# Shaping an antibody against a Myroides marinus repeat protein

Our target is a tetratricopeptide repeat-containing protein from Myroides marinus: MSIECIRHIENSCEIKQRLALEQESQNNYTVAINYYLEALGRIELLCSSYNAYIELGPSLYIQYIETSLKLAKLYKKEDHYDKYHAVIHKIKSFIINLKSTLNNNKTILNQLNSITEKIN

Our starting antibody Fv, numbered sequentially along each chain: VH: QVQLVQSGAEVKKPGSSVKVSCKTSGGSFRYFATNWVRQAPGQGPEWMGRVNPLFDITNYAQKFQGRITITADKSTSTAYMELSSLTSEDTAIYYCARHYFSDNPTDFDYWGQGTLVTVSS VL: QSVLTQPPSASGTPGQRVTISCSGSSSNIGDLGVNWYQHLPGTAPKLLMSSNGDRPSGVPARFSGSKSGTSASLAISGLRSEDEADYYCASIDRSIDGLVFGGGTKLTVL

Here is the predicted structure of the unmutated complex.
């Protein structure tokens, strides 16, 4: 994956998140959910690239967590409680495991702690 | 203590397939990507691909695209690599190795013992 | 043919300092780090030096790594008979979005 491809995928992800927020503000939650799923697919694709790991680092994982939580909020609003709880469980576990490797990155650790408090 | 334990040596005919297993014991499986690396006689190691069970994503080296399949079974903590359409050039020792999902992806903290695959007519 | 170039062999006597070179390009070592692996016959390979230059827990301090331009070097000070092994360098390569290895160096302790 080239740097140009990484930037294209990032831009596509940003567009999908913007579209999701627009639909959410109009109470079109089913459409917003689909845009967040498309955004997550792009984030996961970036997680599959060594070049993306070099370019983006731990910020990619924060983006994954935050986008997943936005999706979970909409699942709860749409009464998809099984999907809501599945996402929350997955993200809590992911944060615990991510913290175990980030001892020297206080900025990311502070973000993770803030996110953990909001989930609880 | 963490170990990656691979299946035993195999002798195969050209045109057949081989499936090598790599079981993680004594540690976490879900949060590690399992990589496959082979070394043919007289050659350096060659990265073949990986599976990341956390995202259910695989990556394959272009050379092996179309004839390699790498999978993970979280319930048995086992990764698999299957290579099809074997030729004598596929004779090598096949290794699994892992890296933690958030670490540098070249930092393989543990390797399997290796599996010799011999392809002969 | 290996993307990273290593000498096929190296030798030294106990107590000596030995270096093992690894030559790459701007698409791997030049922009990125280098790892070192030790492979003792009959055992699994071991991570010897991480890509950021750190030694994993349990690796003696007499092992050190350095990088300059598109090349890297593994140094072993106070050479011991137990250091007789194969040594591999590795890096991420941007051009293939994947991993590349050296051909390995067989170290003999005389």
């Amino acid at each position: 994956m080239s740097i140009e491809c990484i930037r294209h995928i990032e831009n596509s992800c940003e567009i999908k998140q913007r579209l999701a927020l627009e639909q959410e503000s109009q109470n079109n939650y089913t459409v917003a959910i689909n845009y967040y799923l498309e955004a997550l697919g792009r984030i996961e694709l970036l997680c599959s690239s060594y070049n993306a790991y070099i370019e983006l680092g731990p910020s990619l994982y924060i983006q994954y967590i935050e986008t997943s939580l936005k999706l979970a909020k909409l699942y709860k609003k749409e009464d998809h409680y099984d999907k809501y709880h599945a996402v929350i469980h997955k993200i809590k576990s992911f944060i615990i495991n991510l913290k175990s490797t980030l001892n020297n990155n206080k900025t990311i650790l502070n973000q993770l702690n803030s996110i953990t408090e909001k989930i609880n | 203590q963490v170990q990656l334990v691979q299946s035993g040596a195999e002798v195969k005919k050209p045109g057949s397939s081989v499936k090598v297993s790599c079981k993680t014991s004594g540690g976490s499986f879900r949060y590690f990507a399992t990589n496959w690396v082979r070394q043919a006689p007289g050659q350096g190691p060659e990265w073949m691909g990986r599976v990341n069970p956390l995202f259910d994503i695989t990556n394959y080296a272009q050379k092996f695209q179309g004839r390699i399949t790498i999978t993970a079974d979280k319930s048995t903590s086992t990764a698999y690599m299957e290579l099809s359409s074997l030729t004598s050039e596929d004779t090598a020792i096949y290794y699994c190795a892992r890296h933690y999902f958030s670490d540098n992806p070249t930092d393989f903290d543990y390797w399997g013992q290796g599996t010799l695959v011999t392809v002969s007519s | 043919q290996s993307v990273l170039t290593q000498p096929p062999s190296a030798s030294g006597t106990p107590g000596q300092r030995v270096t093992i070179s690894c030559s790459g390009s701007s698409s791997n070592i030049g922009d990125l780090g280098v790892n070192w692996y030790q492979h003792l016959p009959g055992t699994a390979p071991k991570l010897l030096m991480s890509s950021n230059g750190d030694r994993p827990s349990g690796v003696p301090a007499r092992f050190s790594g350095s990088k300059s331009g598109t090349s890297a070097s593994l140094a072993i000070s106070g050479l011991r008979s137990e250091d007789e092994a194969d040594y591999y360098c590795a890096s991420i390569d941007r051009s293939i979005d994947g991993l590349v290895f050296g051909g390995g160096t067989k170290l003999t302790v005389l």

Every structure and binding outcome here is a computer prediction, not a measurement.

## Step 1

Introduce heavy-chain Phe101→Leu/light-chain Leu32→Val/light-chain Ile92→Val and what you get is a steep decline in predicted binding. Phe101, in CDR-H3, starts out against the target's Tyr61, Phe94, Asn97 and Leu98, while both light-chain residues touch its Ile54. Shrinking all three may loosen that packing, but with no reliable pose we cannot tell which matters. The starting design remains the current lead.

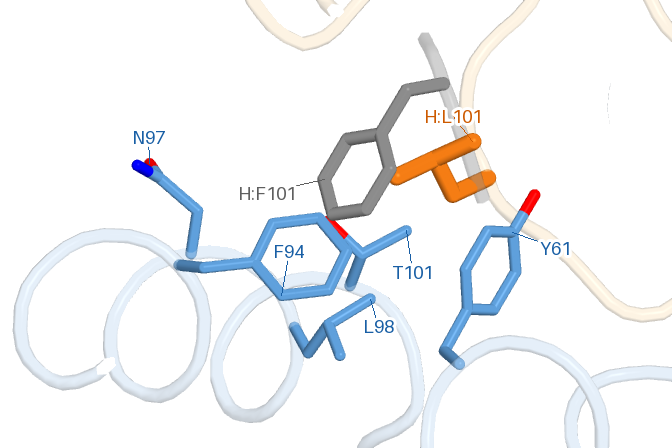
Heavy-chain Phe101→Leu near target Tyr61 and Phe94, with the old side chain gray, the new one orange and target residues blue. Dashes in these pictures mark polar contacts in a single prediction; the text follows the consensus of the predictions, so the two can differ.

## Step 2

Predicted affinity after heavy-chain Ser102→Gly/Asp103→Leu stands below that of the current lead. Glycine gives up serine's hydrogen bond to target Thr101. Leucine packs against target Thr101 and Leu102, but the backbone bond to target Tyr53 goes. Nearby, heavy-chain Tyr100 loses its hydrogen bonds too, so the new packing may not cover the polar losses.

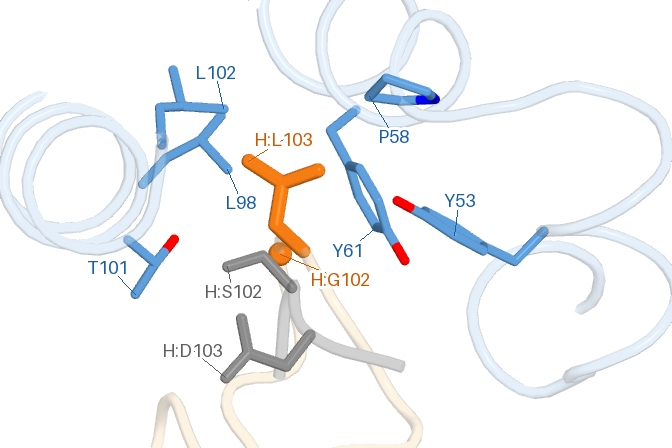
Heavy-chain Ser102→Gly/Asp103→Leu with target Tyr53, Thr101 and Leu102.

## Step 3

Now take heavy-chain Phe101→Leu/Ser102→Gly. The predicted outcome is a large loss of affinity. Both original residues contact target Tyr61, and removing a ring while adding a flexible glycine could unsettle this loop. No dependable pose emerges to check that idea.

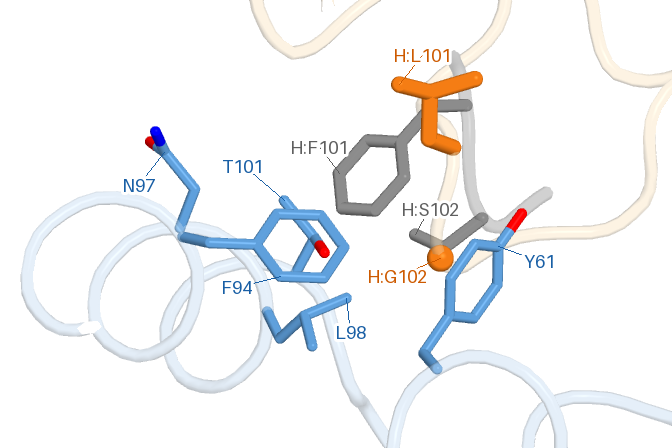
Heavy-chain Phe101→Leu/Ser102→Gly with target Tyr61, Phe94 and Thr101.

## Step 4

Following light-chain Arg94→Leu/Gly98→Leu, the modelled complex is far less stable. In the current lead, these CDR-L3 residues hold target Asn51 and just brush Tyr50, respectively. Now the antibody sits differently, with Leu94 against target Ile9 and Arg42, and Leu98 against target Gly41. Perhaps the original arrangement cannot accommodate this pair.

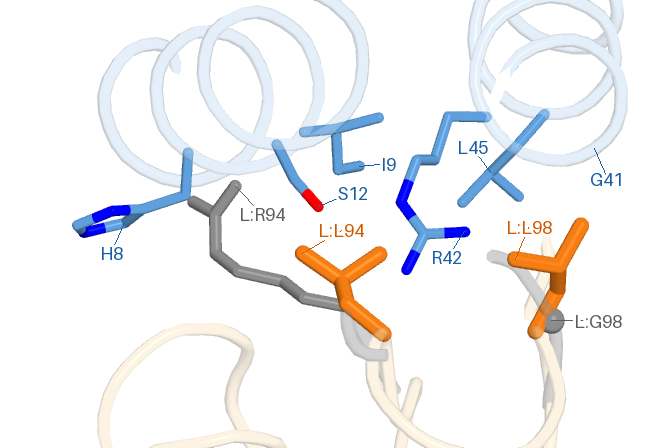
Light-chain Arg94→Leu/Gly98→Leu near target Ile9, Gly41 and Arg42, with the old binder laid onto the new pose.

## Step 5

Introduce heavy-chain Tyr31→Arg/Phe55→Tyr/Pro105→Tyr and predicted binding falls sharply, leaving no trustworthy pose. Look at what these residues do: Tyr31 hydrogen-bonds to target Ser93 and Asn97, Phe55 nestles among target Glu44, Cys47, Tyr64 and Phe94, and Pro105 rests on target Tyr50 and Tyr53. A new charge, an added hydroxyl or a bulkier side chain could each disturb the fit.

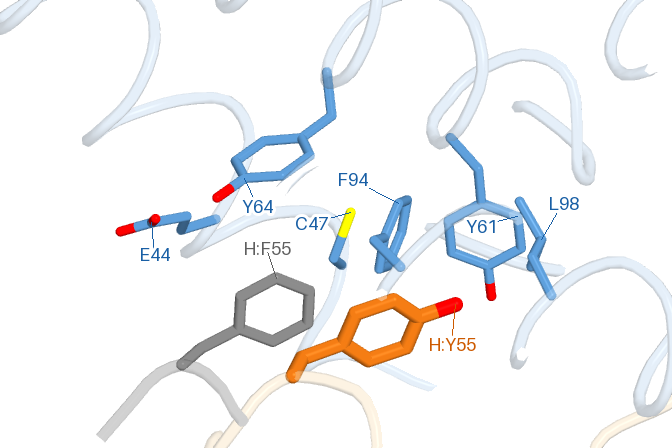
Heavy-chain Phe55→Tyr among target Glu44, Cys47, Tyr64 and Phe94.

## Step 6

Predicted affinity after heavy-chain Ser102→Ala stands about level with that of the current lead. Serine packs against target Tyr61 and hydrogen-bonds to Thr101, whereas alanine simply leans on Thr101. That suggests the hydroxyl is dispensable here. We keep serine for now.

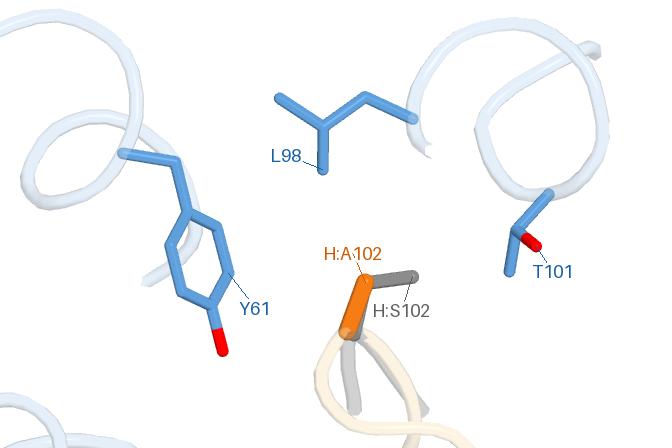
Heavy-chain Ser102→Ala with target Tyr61, Leu98 and Thr101.

## Step 7

Next comes heavy-chain Asn104→Leu/light-chain Arg94→Ala, with a large predicted loss of affinity. The original residues bond through their backbones to target Tyr53 and Asn51, respectively. Such bonds can survive a replacement, but side chains also help set a loop's shape. Without a credible pose, that explanation stays tentative.

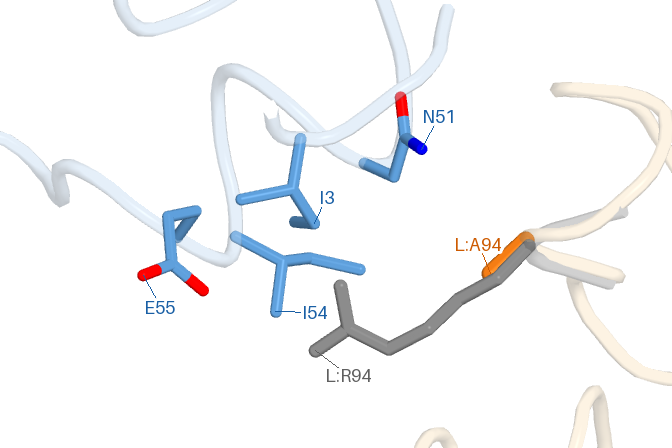
Light-chain Arg94→Ala with target Asn51, Ile54 and Glu55.

## Step 8

Following heavy-chain Tyr100→Pro/Phe101→Leu, the modelled complex is more stable, and this becomes the current lead. The direct contacts hardly explain it. Proline loses tyrosine's hydrogen bonds to target Asn97 and Ser100, and leucine keeps only the backbone bond to target Tyr61.

Elsewhere, though, heavy-chain His99 gains a hydrogen bond and packing with target Tyr50. Proline restricts the backbone, so it may settle CDR-H3 into a better shape. Notice that Phe101→Leu also appears in steps 1 and 3, where predicted binding collapses. Its partners evidently matter.

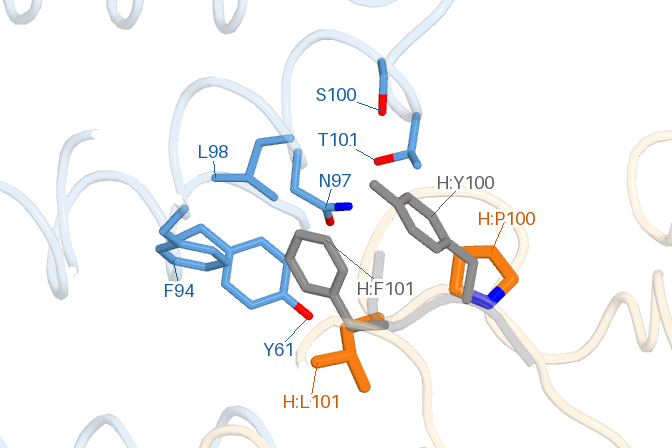
Heavy-chain Tyr100→Pro/Phe101→Leu with target Tyr61, Asn97, Ser100 and Thr101.

## Step 9

Introduce light-chain Arg94→Tyr/Asp97→Trp and what you get is a major decline in predicted binding, with no convincing pose. In the current lead, Arg94 forms a salt bridge with target Glu55, and Asp97 hydrogen-bonds to target Ser49 and the backbone of Met1, Tyr50 and Asn51. A compact carboxylate suits that cluster, and two large aromatics probably cannot reproduce these polar links.

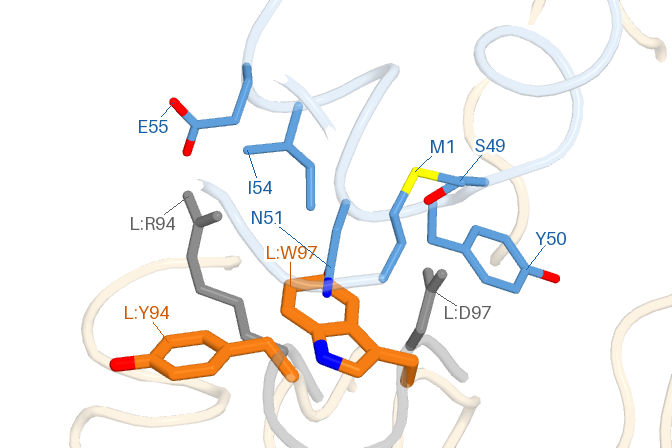
Light-chain Arg94→Tyr/Asp97→Trp near target Ser49, Asn51 and Glu55, with the variant laid onto the earlier pose.

## Step 10

Predicted affinity after heavy-chain Ile57→Thr stands above that of the current lead, so we carry it forward. In CDR-H2, isoleucine packs against target Glu44 and Ser48, while threonine here touches only Ser48. A smaller, polar side chain plausibly suits these polar neighbours, although no new hydrogen bond appears.

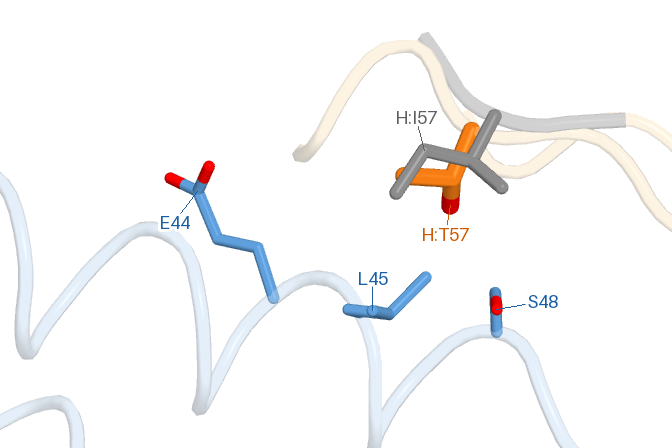
Heavy-chain Ile57→Thr with target Glu44, Leu45 and Ser48.

## Step 11

Consider heavy-chain Asp103→Leu on its own. The predicted outcome is a loss of affinity. Aspartate hydrogen-bonds to target Tyr53 and packs against Leu102. Leucine retains that packing, reaches target Pro58 and bonds to Tyr53 through its backbone. In this setting, the extra nonpolar contact apparently fails to make up for the carboxylate.

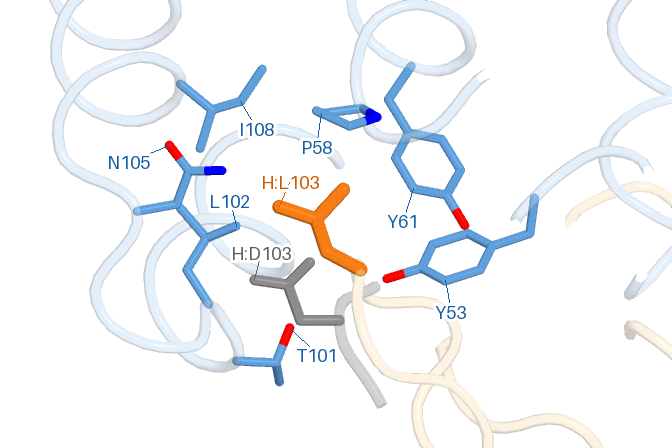
Heavy-chain Asp103→Leu with target Tyr53, Pro58 and Leu102.

## Step 12

Following heavy-chain Tyr31→Phe/light-chain Leu32→Thr, the modelled complex is about equally stable, and the current lead stays. Phenylalanine covers target Ser93, Phe94 and Asn97 just as tyrosine does, suggesting that the ring does the work. Threonine only grazes target Ile54, so leucine's fuller contact may be expendable.

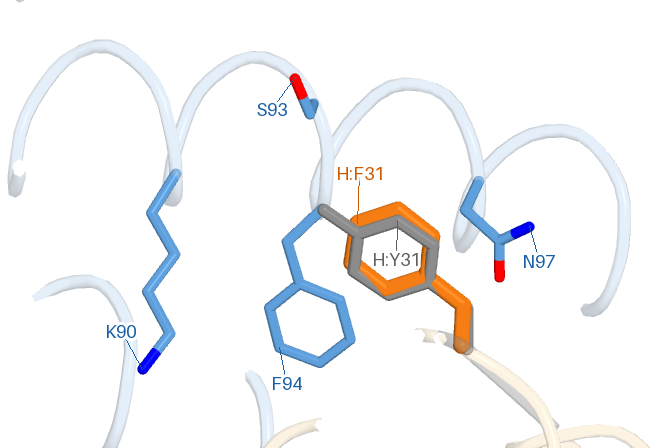
Heavy-chain Tyr31→Phe with target Ser93, Phe94 and Asn97.

## Step 13

Introduce heavy-chain Asn52→Ile/heavy-chain Asp103→Leu/light-chain Gly33→Asp and predicted binding improves. All three go forward. Leu103 again reaches target Pro58 and Leu102, now adding Asn105, and heavy-chain Pro105 regains its packing on target Tyr50. Yet Ile52 scarcely meets the target, and Asp33 has no lasting contact, just like the residues they replace. Since Asp103→Leu alone is predicted to hurt, its companions may act indirectly, perhaps by positioning the loops.

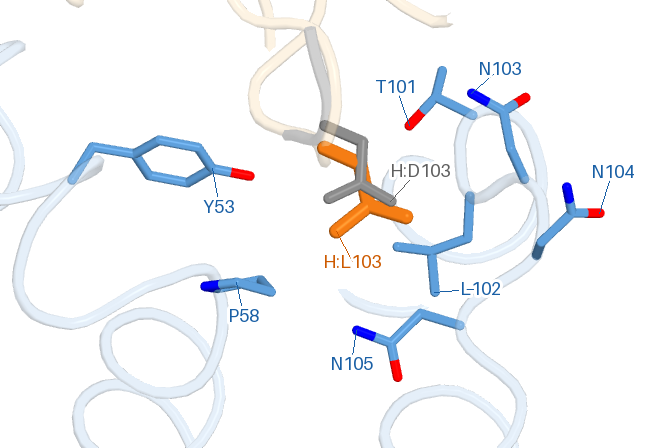
Heavy-chain Asp103→Leu with target Tyr53, Pro58, Leu102 and Asn105.

## Step 14

Predicted affinity after heavy-chain Pro100→Asp/Ser102→Tyr stands below that of the current lead. Tyrosine spreads across target Tyr61, Phe94, Asn97, Leu98 and Thr101, but serine's backbone bond to target Tyr53 disappears. Aspartate nearly lets go of target Thr101, where proline now packs. Lost rigidity or crowding could be responsible, and the broader contact does not compensate.

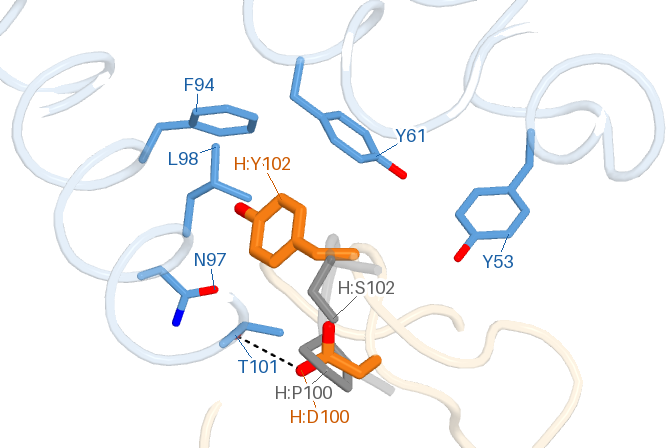
Heavy-chain Pro100→Asp/Ser102→Tyr with target Tyr53, Tyr61, Phe94 and Thr101.

## Step 15

Turn to light-chain Leu99→Met. The prediction is essentially no change in affinity. Leucine packs against target Tyr50, and the more flexible methionine only skims it. Other residues surround that ring, which may explain the tolerance. We keep leucine.

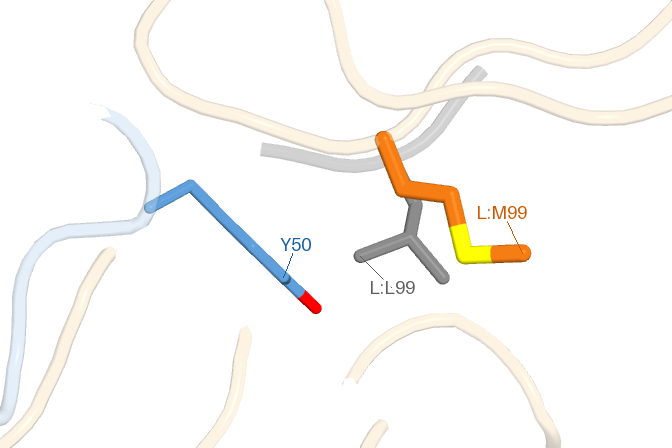
Light-chain Leu99→Met beside target Tyr50.

## Step 16

Following heavy-chain Tyr31→Asn/Leu101→Phe, the modelled complex is much less stable. Asparagine hydrogen-bonds to target Ser93 and still touches Asn97, but loses tyrosine's packing on Phe94. Phenylalanine adds target Cys47 and Phe94 to leucine's contact with Tyr61, while heavy-chain Ser102 loses its backbone bond to target Tyr53. Either the missing ring or the restored one, now in a remodelled loop, could carry the cost.

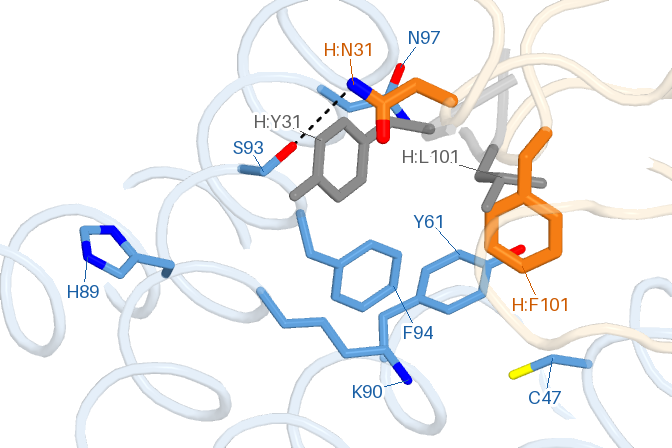
Heavy-chain Tyr31→Asn/Leu101→Phe with target Cys47, Tyr61, Ser93 and Phe94.

## Step 17

Introduce heavy-chain Phe32→Gly/Ser102→Gly and what you get is an improvement in predicted binding, so both are kept. Position 32 loses a faint contact with target Asn97, and position 102 gives up its backbone bond to target Tyr53 and its packing on Thr101. Meanwhile, heavy-chain Tyr31 gains a hydrogen bond to the backbone of target Lys90, and heavy-chain Leu103 settles against target Thr101. The glycines may give their neighbours room, though we cannot separate their effects.

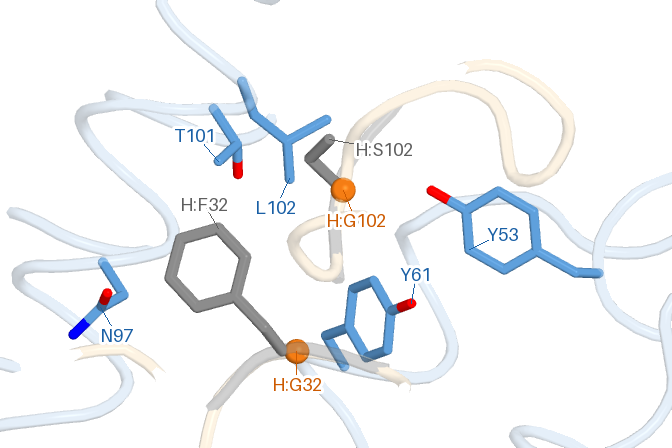
Heavy-chain Phe32→Gly/Ser102→Gly with target Tyr53, Asn97 and Thr101.

## What this target wants

Step 17 gives our best design, predicted to bind far better than the start: VH: QVQLVQSGAEVKKPGSSVKVSCKTSGGSFRYGATNWVRQAPGQGPEWMGRVIPLFDTTNYAQKFQGRITITADKSTSTAYMELSSLTSEDTAIYYCARHPLGLNPTDFDYWGQGTLVTVSS VL: QSVLTQPPSASGTPGQRVTISCSGSSSNIGDLDVNWYQHLPGTAPKLLMSSNGDRPSGVPARFSGSKSGTSASLAISGLRSEDEADYYCASIDRSIDGLVFGGGTKLTVL

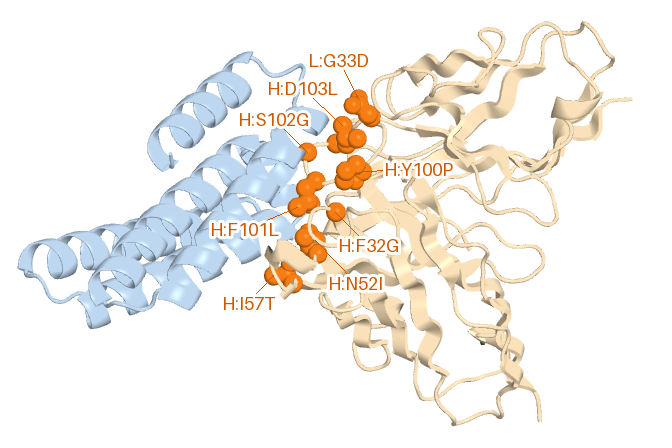
The final complex, with the target pale blue, the binder pale orange and side chains that differ from the start as orange spheres.

The predictions favor surrounding target Tyr50 with heavy-chain Trp47, Arg50, Asn59 and Pro105 and light-chain Ile92 and Leu99. Beside it, light-chain Asp97 and Arg94 supply hydrogen bonds around the target's Ser49-to-Asn51 stretch. Every variant replacing Arg94 fares much worse, although always alongside another replacement.

On the heavy chain, the predictions favor an aromatic ring at 31 against target Ser93, Phe94 and Asn97, and small, polar threonine at 57 beside target Ser48. The best design also retains hydrophobic Leu54 against target Phe94 and Phe55 against target Cys47, Tyr61 and Tyr64. Facing target Thr101, CDR-H3 does best with proline at 100, leucine at 101, a small residue at 102 and leucine at 103, but both leucines depend on their context.

The predictions argue against trading CDR-L3's charged residues for bulky nonpolar ones, or enlarging CDR-H3 side chains merely to touch more surface. Against this target, how the loops fit together appears to matter more than how much any one residue touches.